# Mutating an antibody Fv against archease

The target was the protein archease from Methanopyrus kandleri: MPWEEIEHTADAAFRVWADTPEDLLVEAAKALFDLITDLDAVEPEEEVEIEAEGGDLVELLHDWLEEIHFRHEIDGMLFSDFEVKELKKEEGWKVRGVARGEPYDPDRHPFHTEVKAVTYHNMKVEREDGRWVAEYVVDL

The starting binder was this antibody Fv: VH: EVQLVQSGAEVKKPGASVKVSCKASGYTLTAYVMHWVRQAPGQGLEWIGGIAPRRGRTIYRRKFQGRVTMTADTSTSTVYMELSSLRSEDTAVYYCARGYLMNLLYWGQGTLVTVSS VL: DVQVTQSPSSLSASVGDRVTITCRSSQSHPSSRSRNFVSWYLHKPGKAPQLLIYETSKRLSGVPDRFSGSGSGTDFTLTISSLQPEDFATYYCMQVYRGEFTFGQGTKVEIK

Here is the predicted structure of the unmutated complex.
Amino acid sequence: MPWEEIEHTADAAFRVWADTPEDLLVEAAKALFDLITDLDAVEPEEEVEIEAEGGDLVELLHDWLEEIHFRHEIDGMLFSDFEVKELKKEEGWKVRGVARGEPYDPDRHPFHTEVKAVTYHNMKVEREDGRWVAEYVVDL
Amino acid sequence: EVQLVQSGAEVKKPGASVKVSCKASGYTLTAYVMHWVRQAPGQGLEWIGGIAPRRGRTIYRRKFQGRVTMTADTSTSTVYMELSSLRSEDTAVYYCARGYLMNLLYWGQGTLVTVSS
Amino acid sequence: DVQVTQSPSSLSASVGDRVTITCRSSQSHPSSRSRNFVSWYLHKPGKAPQLLIYETSKRLSGVPDRFSGSGSGTDFTLTISSLQPEDFATYYCMQVYRGEFTFGQGTKVEIK
């Protein structure tokens, strides 16, 4: 698993790594939903389009995670699979992708943790030893 | 104790706009989507849309797209719904409601908006 | 757009009666495994709506056990096993589909 939970007080924090920025976005989203539920319990049967942007990669990561979390909240879905279709840099960063999952079913899906927000607190995106690394915090 | 307190009743002419406020207490505003629902006289409940207050992400029912704007002021724990180009059919009680996934758990007291010439 | 239709639109009943209200949705999720869910709300004039039943059959804390919900697919019911004086109100089912919250037209339960 290219992510791990790191120690935090009343919140949850993650460190995520990948070979590309596209894969970093994917792994960050997986980490978020593995906290909320069990990824293996959610079938990736229905697709939701996700668009996000930011002036830099930190803002992009934040916008990407917040858009996915918003769709989880408003659609009543859990997501287990994520794909970046297009990532481009123009005057800022833009991403187009999909989140795949199914409607929450209390008889099939554990609901481990309510995530209230993805924060900017201690959020970073950096290159380290030829890899992309991100850290982010969620409010519980 | 979660409380949602809305602004007072309004009387408007057709073609005007109205902006209704909903002040939240007892929880952190940015933690949940805030929804708006209305009820016209003699009619049922009608969902208008919702806002995620942290960055102002919104979703609106298609019928209201282009006429409704929802905003949030996290410093005052207040969300707003503005409805423009008012018609007599927009006469209704407007409610804010705090969501949790597919449910509307806590409701404001309602705000009567009357549109009359 | 999703249509949510309640039946009946109104009914007259006495204290102690058993009341059943039905709700039908025009929309189902495309996966045969995915279930539709509804919630049920009570609304009295001059009051805010209040949630009674969520996830089709789960009572919100503090809701009396005379209220029960059931259903599957696109057909759902709310049952009040023994109507009490405080239960005369309008009842709404609500479905969420692809981010849109759709209420049924309501069922008014009146004293006979």

The site was strongly acidic. The heavy chain faced a helical stretch of the target where Asp63, Glu66, Glu67 and Glu73 accompanied the hydrophobic Phe70 and Ile74, and it also reached target Lys116. The light chain faced target Glu43 to Glu46, Asp75, and the segment from Pro103 to Arg108.

All structures and binding changes described here were computational predictions rather than laboratory observations. Each round mutated the best design so far, called the parent sequence. Numbering runs sequentially along each chain and follows no antibody scheme.

## The helix and its neighboring loop

Round 1 changed heavy-chain valine 33 to methionine and light-chain glutamate 55 to lysine, and was predicted to be very harmful. Heavy-chain Val33 had rested against target Phe70 and Glu73, while light-chain Glu55 had grazed target Tyr104 and Pro106. The mutant could not be placed reliably. Methionine may have crowded the helix, but the charge reversal could also have been responsible.

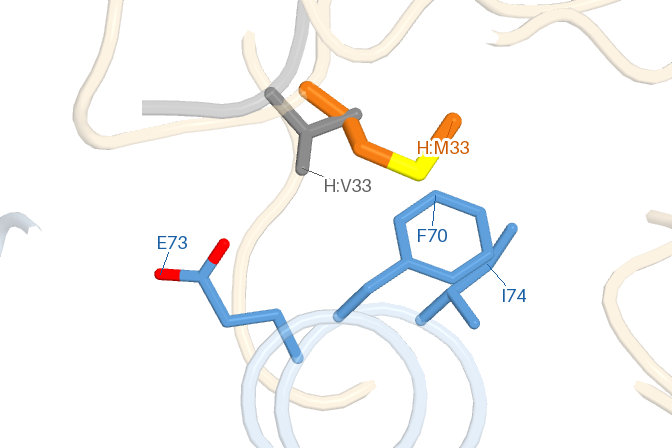
Heavy-chain valine 33 to methionine beside target Phe70, Glu73 and Ile74, with the old side chain gray, the new one orange and target residues blue. In every panel, a dashed line is a polar contact in that particular model; the discussion ignores those that don't recur across predictions.

Round 2 changed heavy-chain alanine 52 to asparagine and methionine 102 to tryptophan, and the modelled interface improved. Heavy-chain Met102 had packed only against target Gly76. Tryptophan spread across target His72, Glu73, Gly76, Tyr104 and Phe111, hydrogen bonding to the backbone of His72 and Glu73. Heavy-chain Asn52 kept alanine's contact with target Phe70. The broad indole ring, which offers both surface and a donor, seemed the likelier contributor, although it was not tested alone. Both mutations were carried forward.

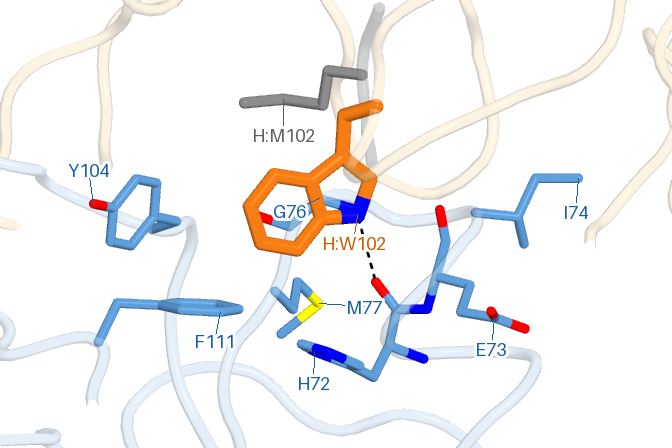
Heavy-chain methionine 102 to tryptophan among target His72, Glu73, Gly76, Tyr104 and Phe111.

In round 3, heavy-chain tyrosine 100 to tryptophan and light-chain arginine 33 to asparagine were together predicted to be harmless, but no better. The larger ring only brushed target Glu114, where tyrosine had packed. Light-chain Asn33 gave up a salt bridge to target Glu43, while its backbone bonded to target Arg108. Gains and losses may have cancelled, and the parent sequence stayed.

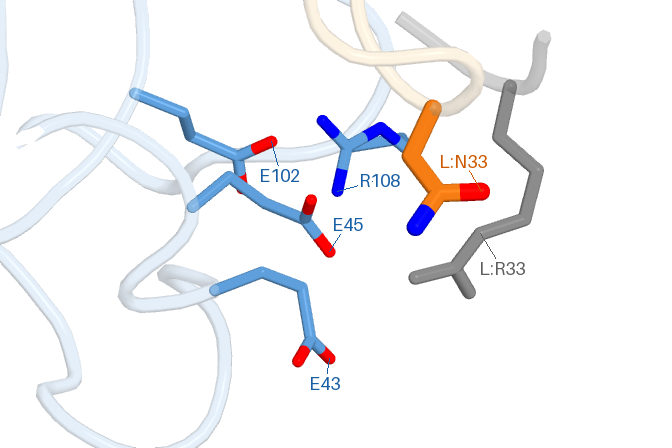
Light-chain arginine 33 to asparagine near target Glu43, Glu45, Glu102 and Arg108.

Round 4 combined heavy-chain glycine 99 to glutamine with light-chain serine 34 to isoleucine, phenylalanine 37 to tyrosine and valine 96 to phenylalanine. The calculation favored the set, which entered the parent sequence. Heavy-chain Gln99 bonded to the backbone of target Glu73, where glycine had made no lasting contact. Light-chain Phe37 had leaned on target Tyr104, whereas Tyr37 lay against target Asp105 and Pro106 and hydrogen bonded to Asp105 and Asp107, natural partners for a hydroxyl.

Light-chain Phe96 settled onto target Asp75 and Gly76, which valine had hardly reached, while light-chain Ile34 remained peripheral. No single mutation could be given the credit.

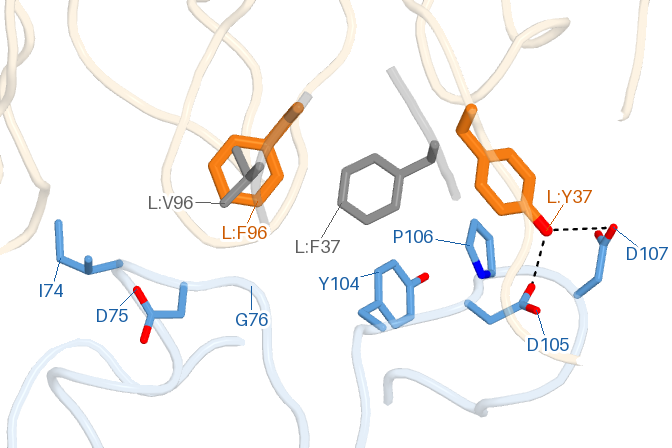
Light-chain phenylalanine 37 to tyrosine and valine 96 to phenylalanine, with target Asp75, Gly76 and Tyr104 to Asp107.

## Around target Phe70 and Ile74

Round 5 took heavy-chain valine 33 to alanine and tryptophan 102 back to methionine, and was predicted to weaken binding greatly. The valine had touched target Glu73 and Ile74, and the tryptophan had spanned from the helix to target Tyr104 and Phe111. No dependable structure emerged, perhaps because shrinking both removed too much central packing.

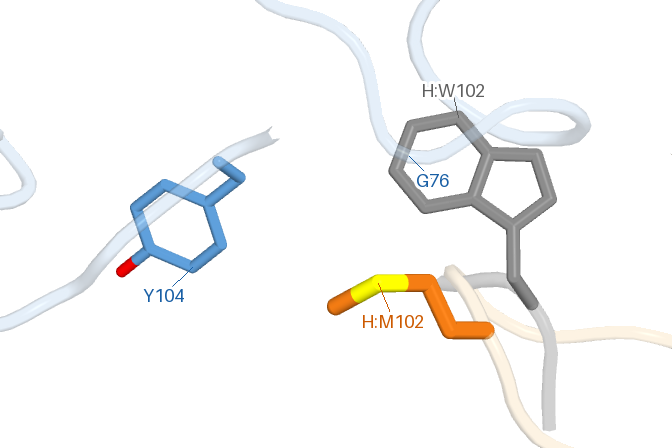
Heavy-chain tryptophan 102 to methionine near target Gly76 and Tyr104, with the old binder overlaid on the new pose.

Round 6 changed heavy-chain valine 33 to alanine, asparagine 52 to alanine and arginine 57 to lysine. The calculation was indifferent, and none was kept. Heavy-chain Ala33 scarcely reached the helix, and Ala52 traded a hydrogen bond to target Glu73 for contact with target Ile74. The lysine preserved arginine's salt bridge to target Glu67 and its packing against Phe70. Tolerance of Ala33 here suggested that losing tryptophan had been the larger problem in round 5.

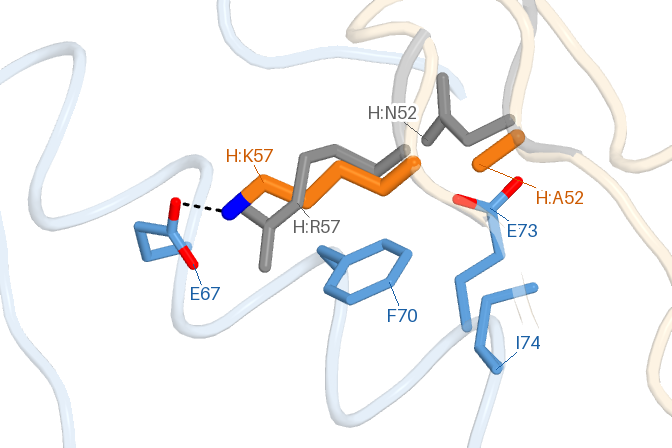
Heavy-chain asparagine 52 to alanine and arginine 57 to lysine, with target Glu67, Phe70, Glu73 and Ile74.

Heavy-chain threonine 58 to tryptophan and light-chain glycine 99 to leucine, paired in round 7, were strongly disfavored by the calculation. The threonine had only skimmed target Phe70, and the glycine target Ile74 and Asp75. The mutant's placement was uncertain. Either position may have lacked room for bulk, or the loop may have needed glycine's backbone freedom.

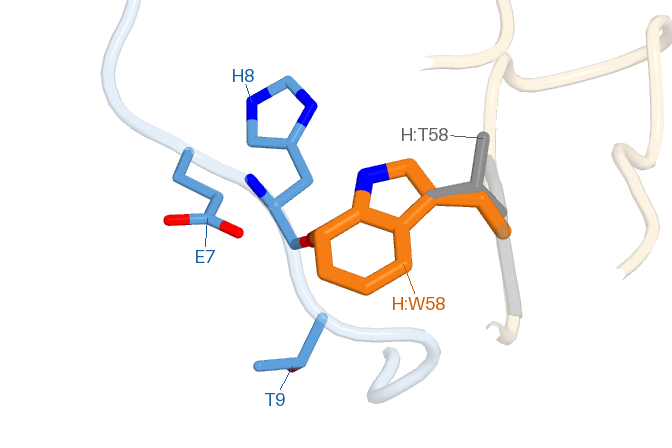
Heavy-chain threonine 58 to tryptophan near target Glu7, His8 and Thr9, with the old binder overlaid on the new pose.

## The charged edges

In round 8, light-chain isoleucine 34 to glycine and arginine 98 to lysine were predicted to do substantial harm. The isoleucine had lightly touched target Glu46 and Pro103, while the arginine had formed a salt bridge with Glu46 and packed against target Met77. Without a trustworthy mutant structure, the contacts could not identify the cause.

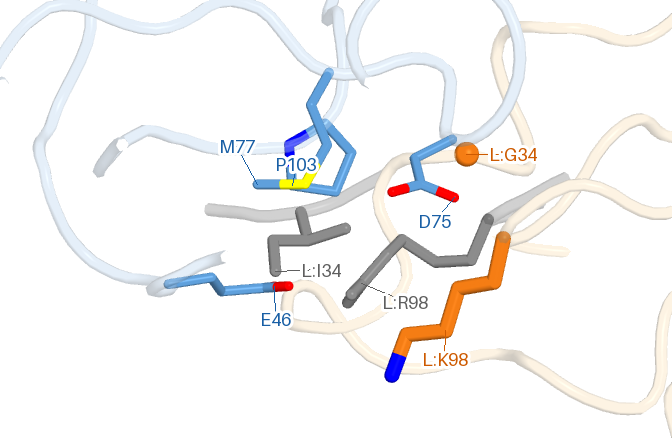
Light-chain arginine 98 to lysine and isoleucine 34 to glycine, with target Glu46, Asp75, Met77 and Pro103.

Round 9 changed heavy-chain arginine 55 to histidine, along with light-chain arginine 33 to tryptophan and tyrosine 97 to phenylalanine. The modelled interface deteriorated. Heavy-chain His55 touched target Phe70 but lost salt bridges to target Asp63 and Glu67. Light-chain Trp33 lay against target Glu43, Glu45 and Arg108 but lost bridges to Glu45 and Glu102. Light-chain Phe97 made firmer contact with target Pro103. On this acidic surface, extra packing apparently did not repay the loss of positive charge.

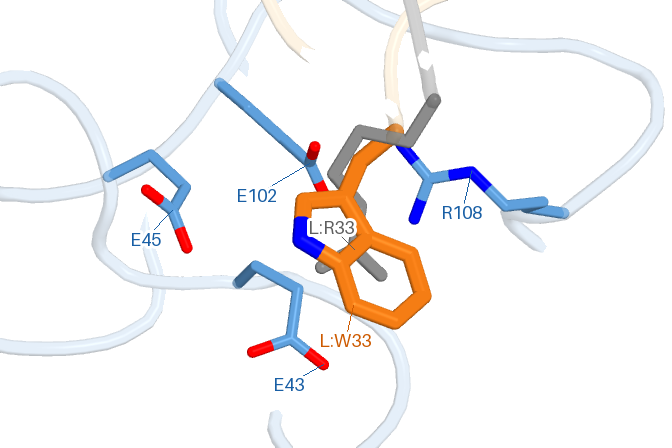
Light-chain arginine 33 to tryptophan beside target Glu43, Glu45, Glu102 and Arg108.

Round 10 changed light-chain arginine 33 to lysine, tyrosine 37 to phenylalanine and arginine 98 to lysine, and was predicted to weaken binding. Light-chain Lys33 paired with target Glu43 in place of Glu45 and Glu102, and light-chain Lys98 held target Glu46 but left Met77. The phenylalanine still packed against the target loop, but could not hydrogen bond to Asp105 or Asp107. The missing hydroxyl was one plausible cause.

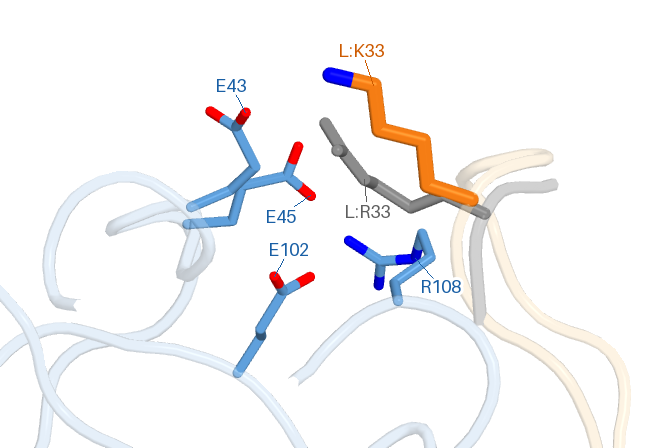
Light-chain arginine 33 to lysine among target Glu43, Glu45, Glu102 and Arg108.

Round 11 joined heavy-chain alanine 31 to aspartate with light-chain arginine 35 to lysine and arginine 98 to lysine. The combination was predicted to be slightly helpful and became the parent sequence. Heavy-chain Asp31 added a salt bridge to target Lys116, which alanine had merely touched, possibly explaining the small gain. Light-chain Lys35 and Lys98 maintained the bridges to target Asp107 and Glu46, respectively. Since Lys98 was tolerated here, round 8 more likely reflected light-chain Gly34, which may have loosened its loop.

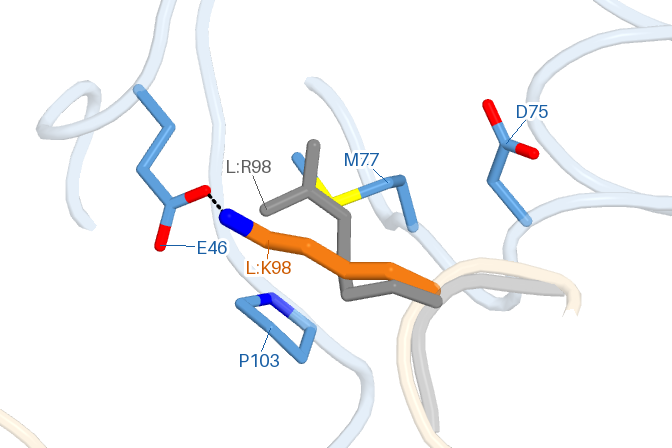
Light-chain arginine 98 to lysine near target Glu46, Asp75, Met77 and Pro103.

## The acidic patches and target Lys116

With heavy-chain arginine 55 to lysine and light-chain tyrosine 37 to phenylalanine in round 12, the modelled interface deteriorated sharply. Lysine kept the salt bridge to target Asp63 but lost packing against Glu66. Phenylalanine again gave up the hydrogen bonds to target Asp105 and Asp107. Elsewhere, heavy-chain Asp31 and Arg54 lost their polar links to target Lys116, suggesting that even conservative mutations could disturb other parts of the interface.

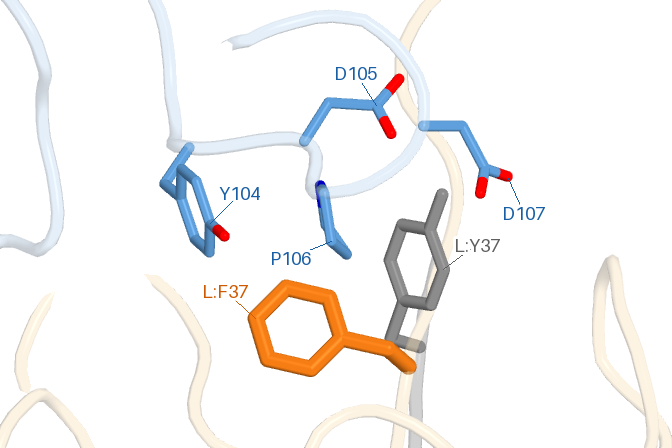
Light-chain tyrosine 37 to phenylalanine against target Tyr104, Asp105, Pro106 and Asp107.

Round 13 changed heavy-chain arginine 57 to isoleucine and light-chain phenylalanine 96 to threonine, a pair predicted to be severely harmful. The arginine had bridged to target Glu67 and lain against Phe70, while the phenylalanine had covered target Asp75 and Gly76. No convincing arrangement was found. Lost charge, lost aromatic packing or both may have been responsible.

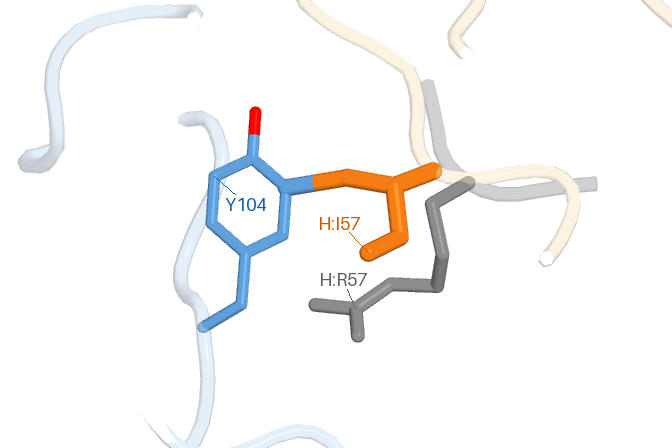
Heavy-chain arginine 57 to isoleucine near target Tyr104, with the old binder overlaid on the new pose.

Round 14 took heavy-chain arginine 54 to tryptophan and arginine 57 to tyrosine, and the calculation heavily disfavored them. Heavy-chain Arg54 had paired with target Glu66, bonded to the backbone of Lys116 and touched Ala117, while heavy-chain Arg57 had paired with target Glu67. The mutant had no well-defined position, plausibly because neutral rings could not replace those salt bridges.

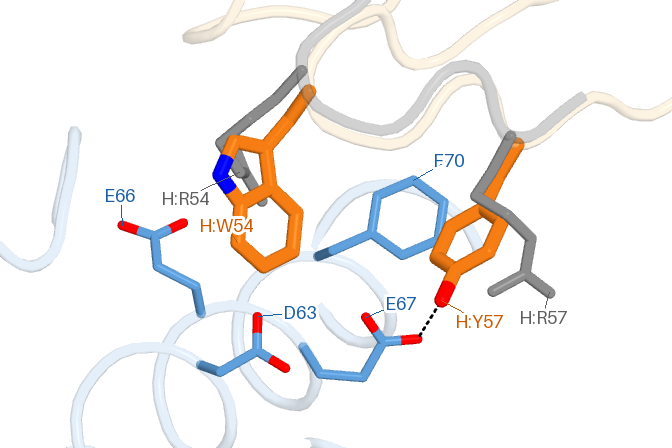
Heavy-chain arginine 54 to tryptophan and arginine 57 to tyrosine near target Asp63, Glu66, Glu67 and Phe70, with the old binder overlaid on the new pose.

In round 15, heavy-chain valine 33 to isoleucine and light-chain tyrosine 37 to histidine were predicted to weaken binding. Isoleucine kept valine's contacts with target Glu73 and Ile74, although heavy-chain Trp102 stopped packing against Glu73. Histidine retained target Pro106 and the hydrogen bond to Asp107 but lost Asp105. Its shorter reach may have made it an incomplete substitute for tyrosine.

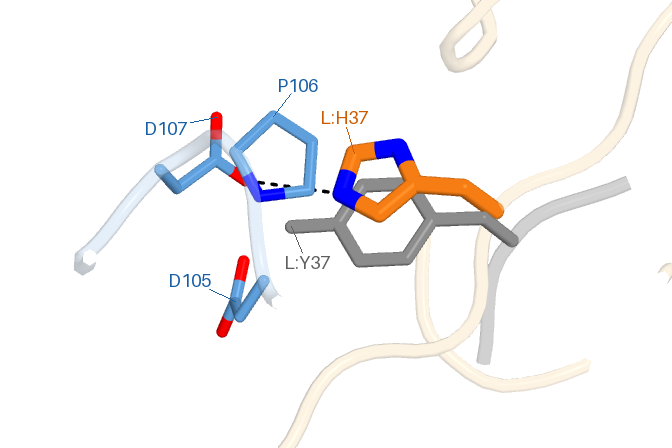
Light-chain tyrosine 37 to histidine beside target Asp105, Pro106 and Asp107.

Round 16 changed heavy-chain aspartate 31 to glutamate and glutamine 99 to threonine, with little predicted effect. Glutamate preserved the salt bridge to target Lys116. Threonine lost the bond to the backbone of target Glu73, which suggested that this bond was dispensable or offset by new contacts, such as heavy-chain Arg54 with target His69. Neither mutation was kept.

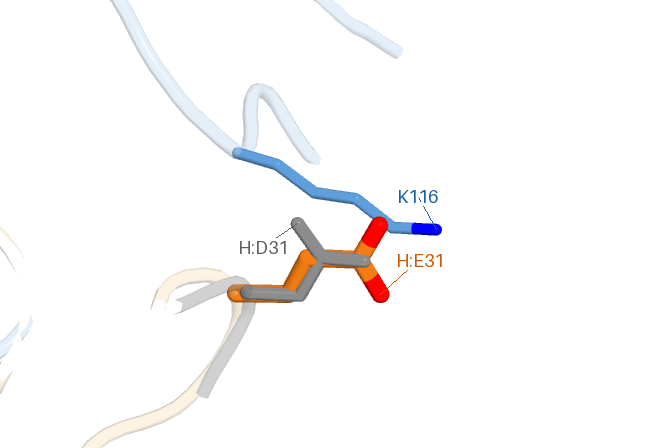
Heavy-chain aspartate 31 to glutamate beside target Lys116.

## The whole interface

The best design came from round 11, and the calculation favored it far above the start. It carried heavy-chain Asp31, Asn52, Gln99 and Trp102, with light-chain Ile34, Lys35, Tyr37, Phe96 and Lys98.

Its sequence was: VH: EVQLVQSGAEVKKPGASVKVSCKASGYTLTDYVMHWVRQAPGQGLEWIGGINPRRGRTIYRRKFQGRVTMTADTSTSTVYMELSSLRSEDTAVYYCARQYLWNLLYWGQGTLVTVSS VL: DVQVTQSPSSLSASVGDRVTITCRSSQSHPSSRIKNYVSWYLHKPGKAPQLLIYETSKRLSGVPDRFSGSGSGTDFTLTISSLQPEDFATYYCMQFYKGEFTFGQGTKVEIK

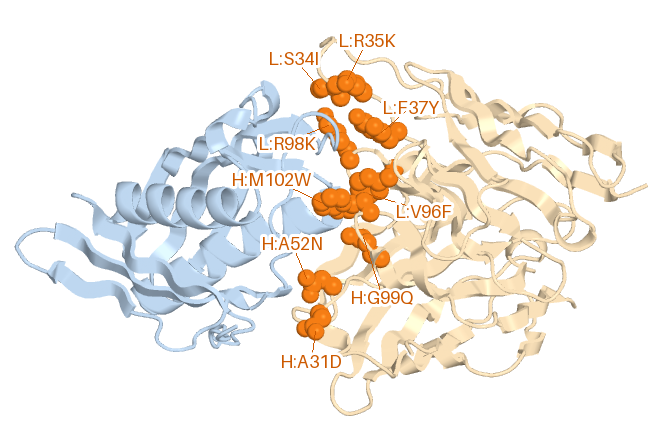
The whole final complex, with the target pale blue, the binder pale orange and side chains that differ from the start as orange spheres.

The predictions favored aromatic packing flanked by positive charge. Heavy-chain Trp102 linked the target helix to Tyr104 and Phe111, light-chain Phe96 covered target Asp75 and Gly76, and light-chain Tyr37 offered its hydroxyl to target Asp105 and Asp107. Every variant that replaced this tyrosine fared worse.

Heavy-chain Arg54, Arg55 and Arg57 met target Glu66, Asp63 and Glu67, respectively. Lysine appeared adequate at heavy-chain 57 and at light-chain 35 and 98. Heavy-chain 31 faced the opposite charge, and either acidic side chain suited target Lys116.

The calculation disfavored combinations that replaced heavy-chain Arg55, removed the charge from its neighboring arginines, shrank the central aromatics, enlarged heavy-chain Val33, added bulk at heavy-chain 58 and light-chain 99, or put glycine at light-chain 34. Because mutations always came in groups, each of these single-position preferences remained an inference.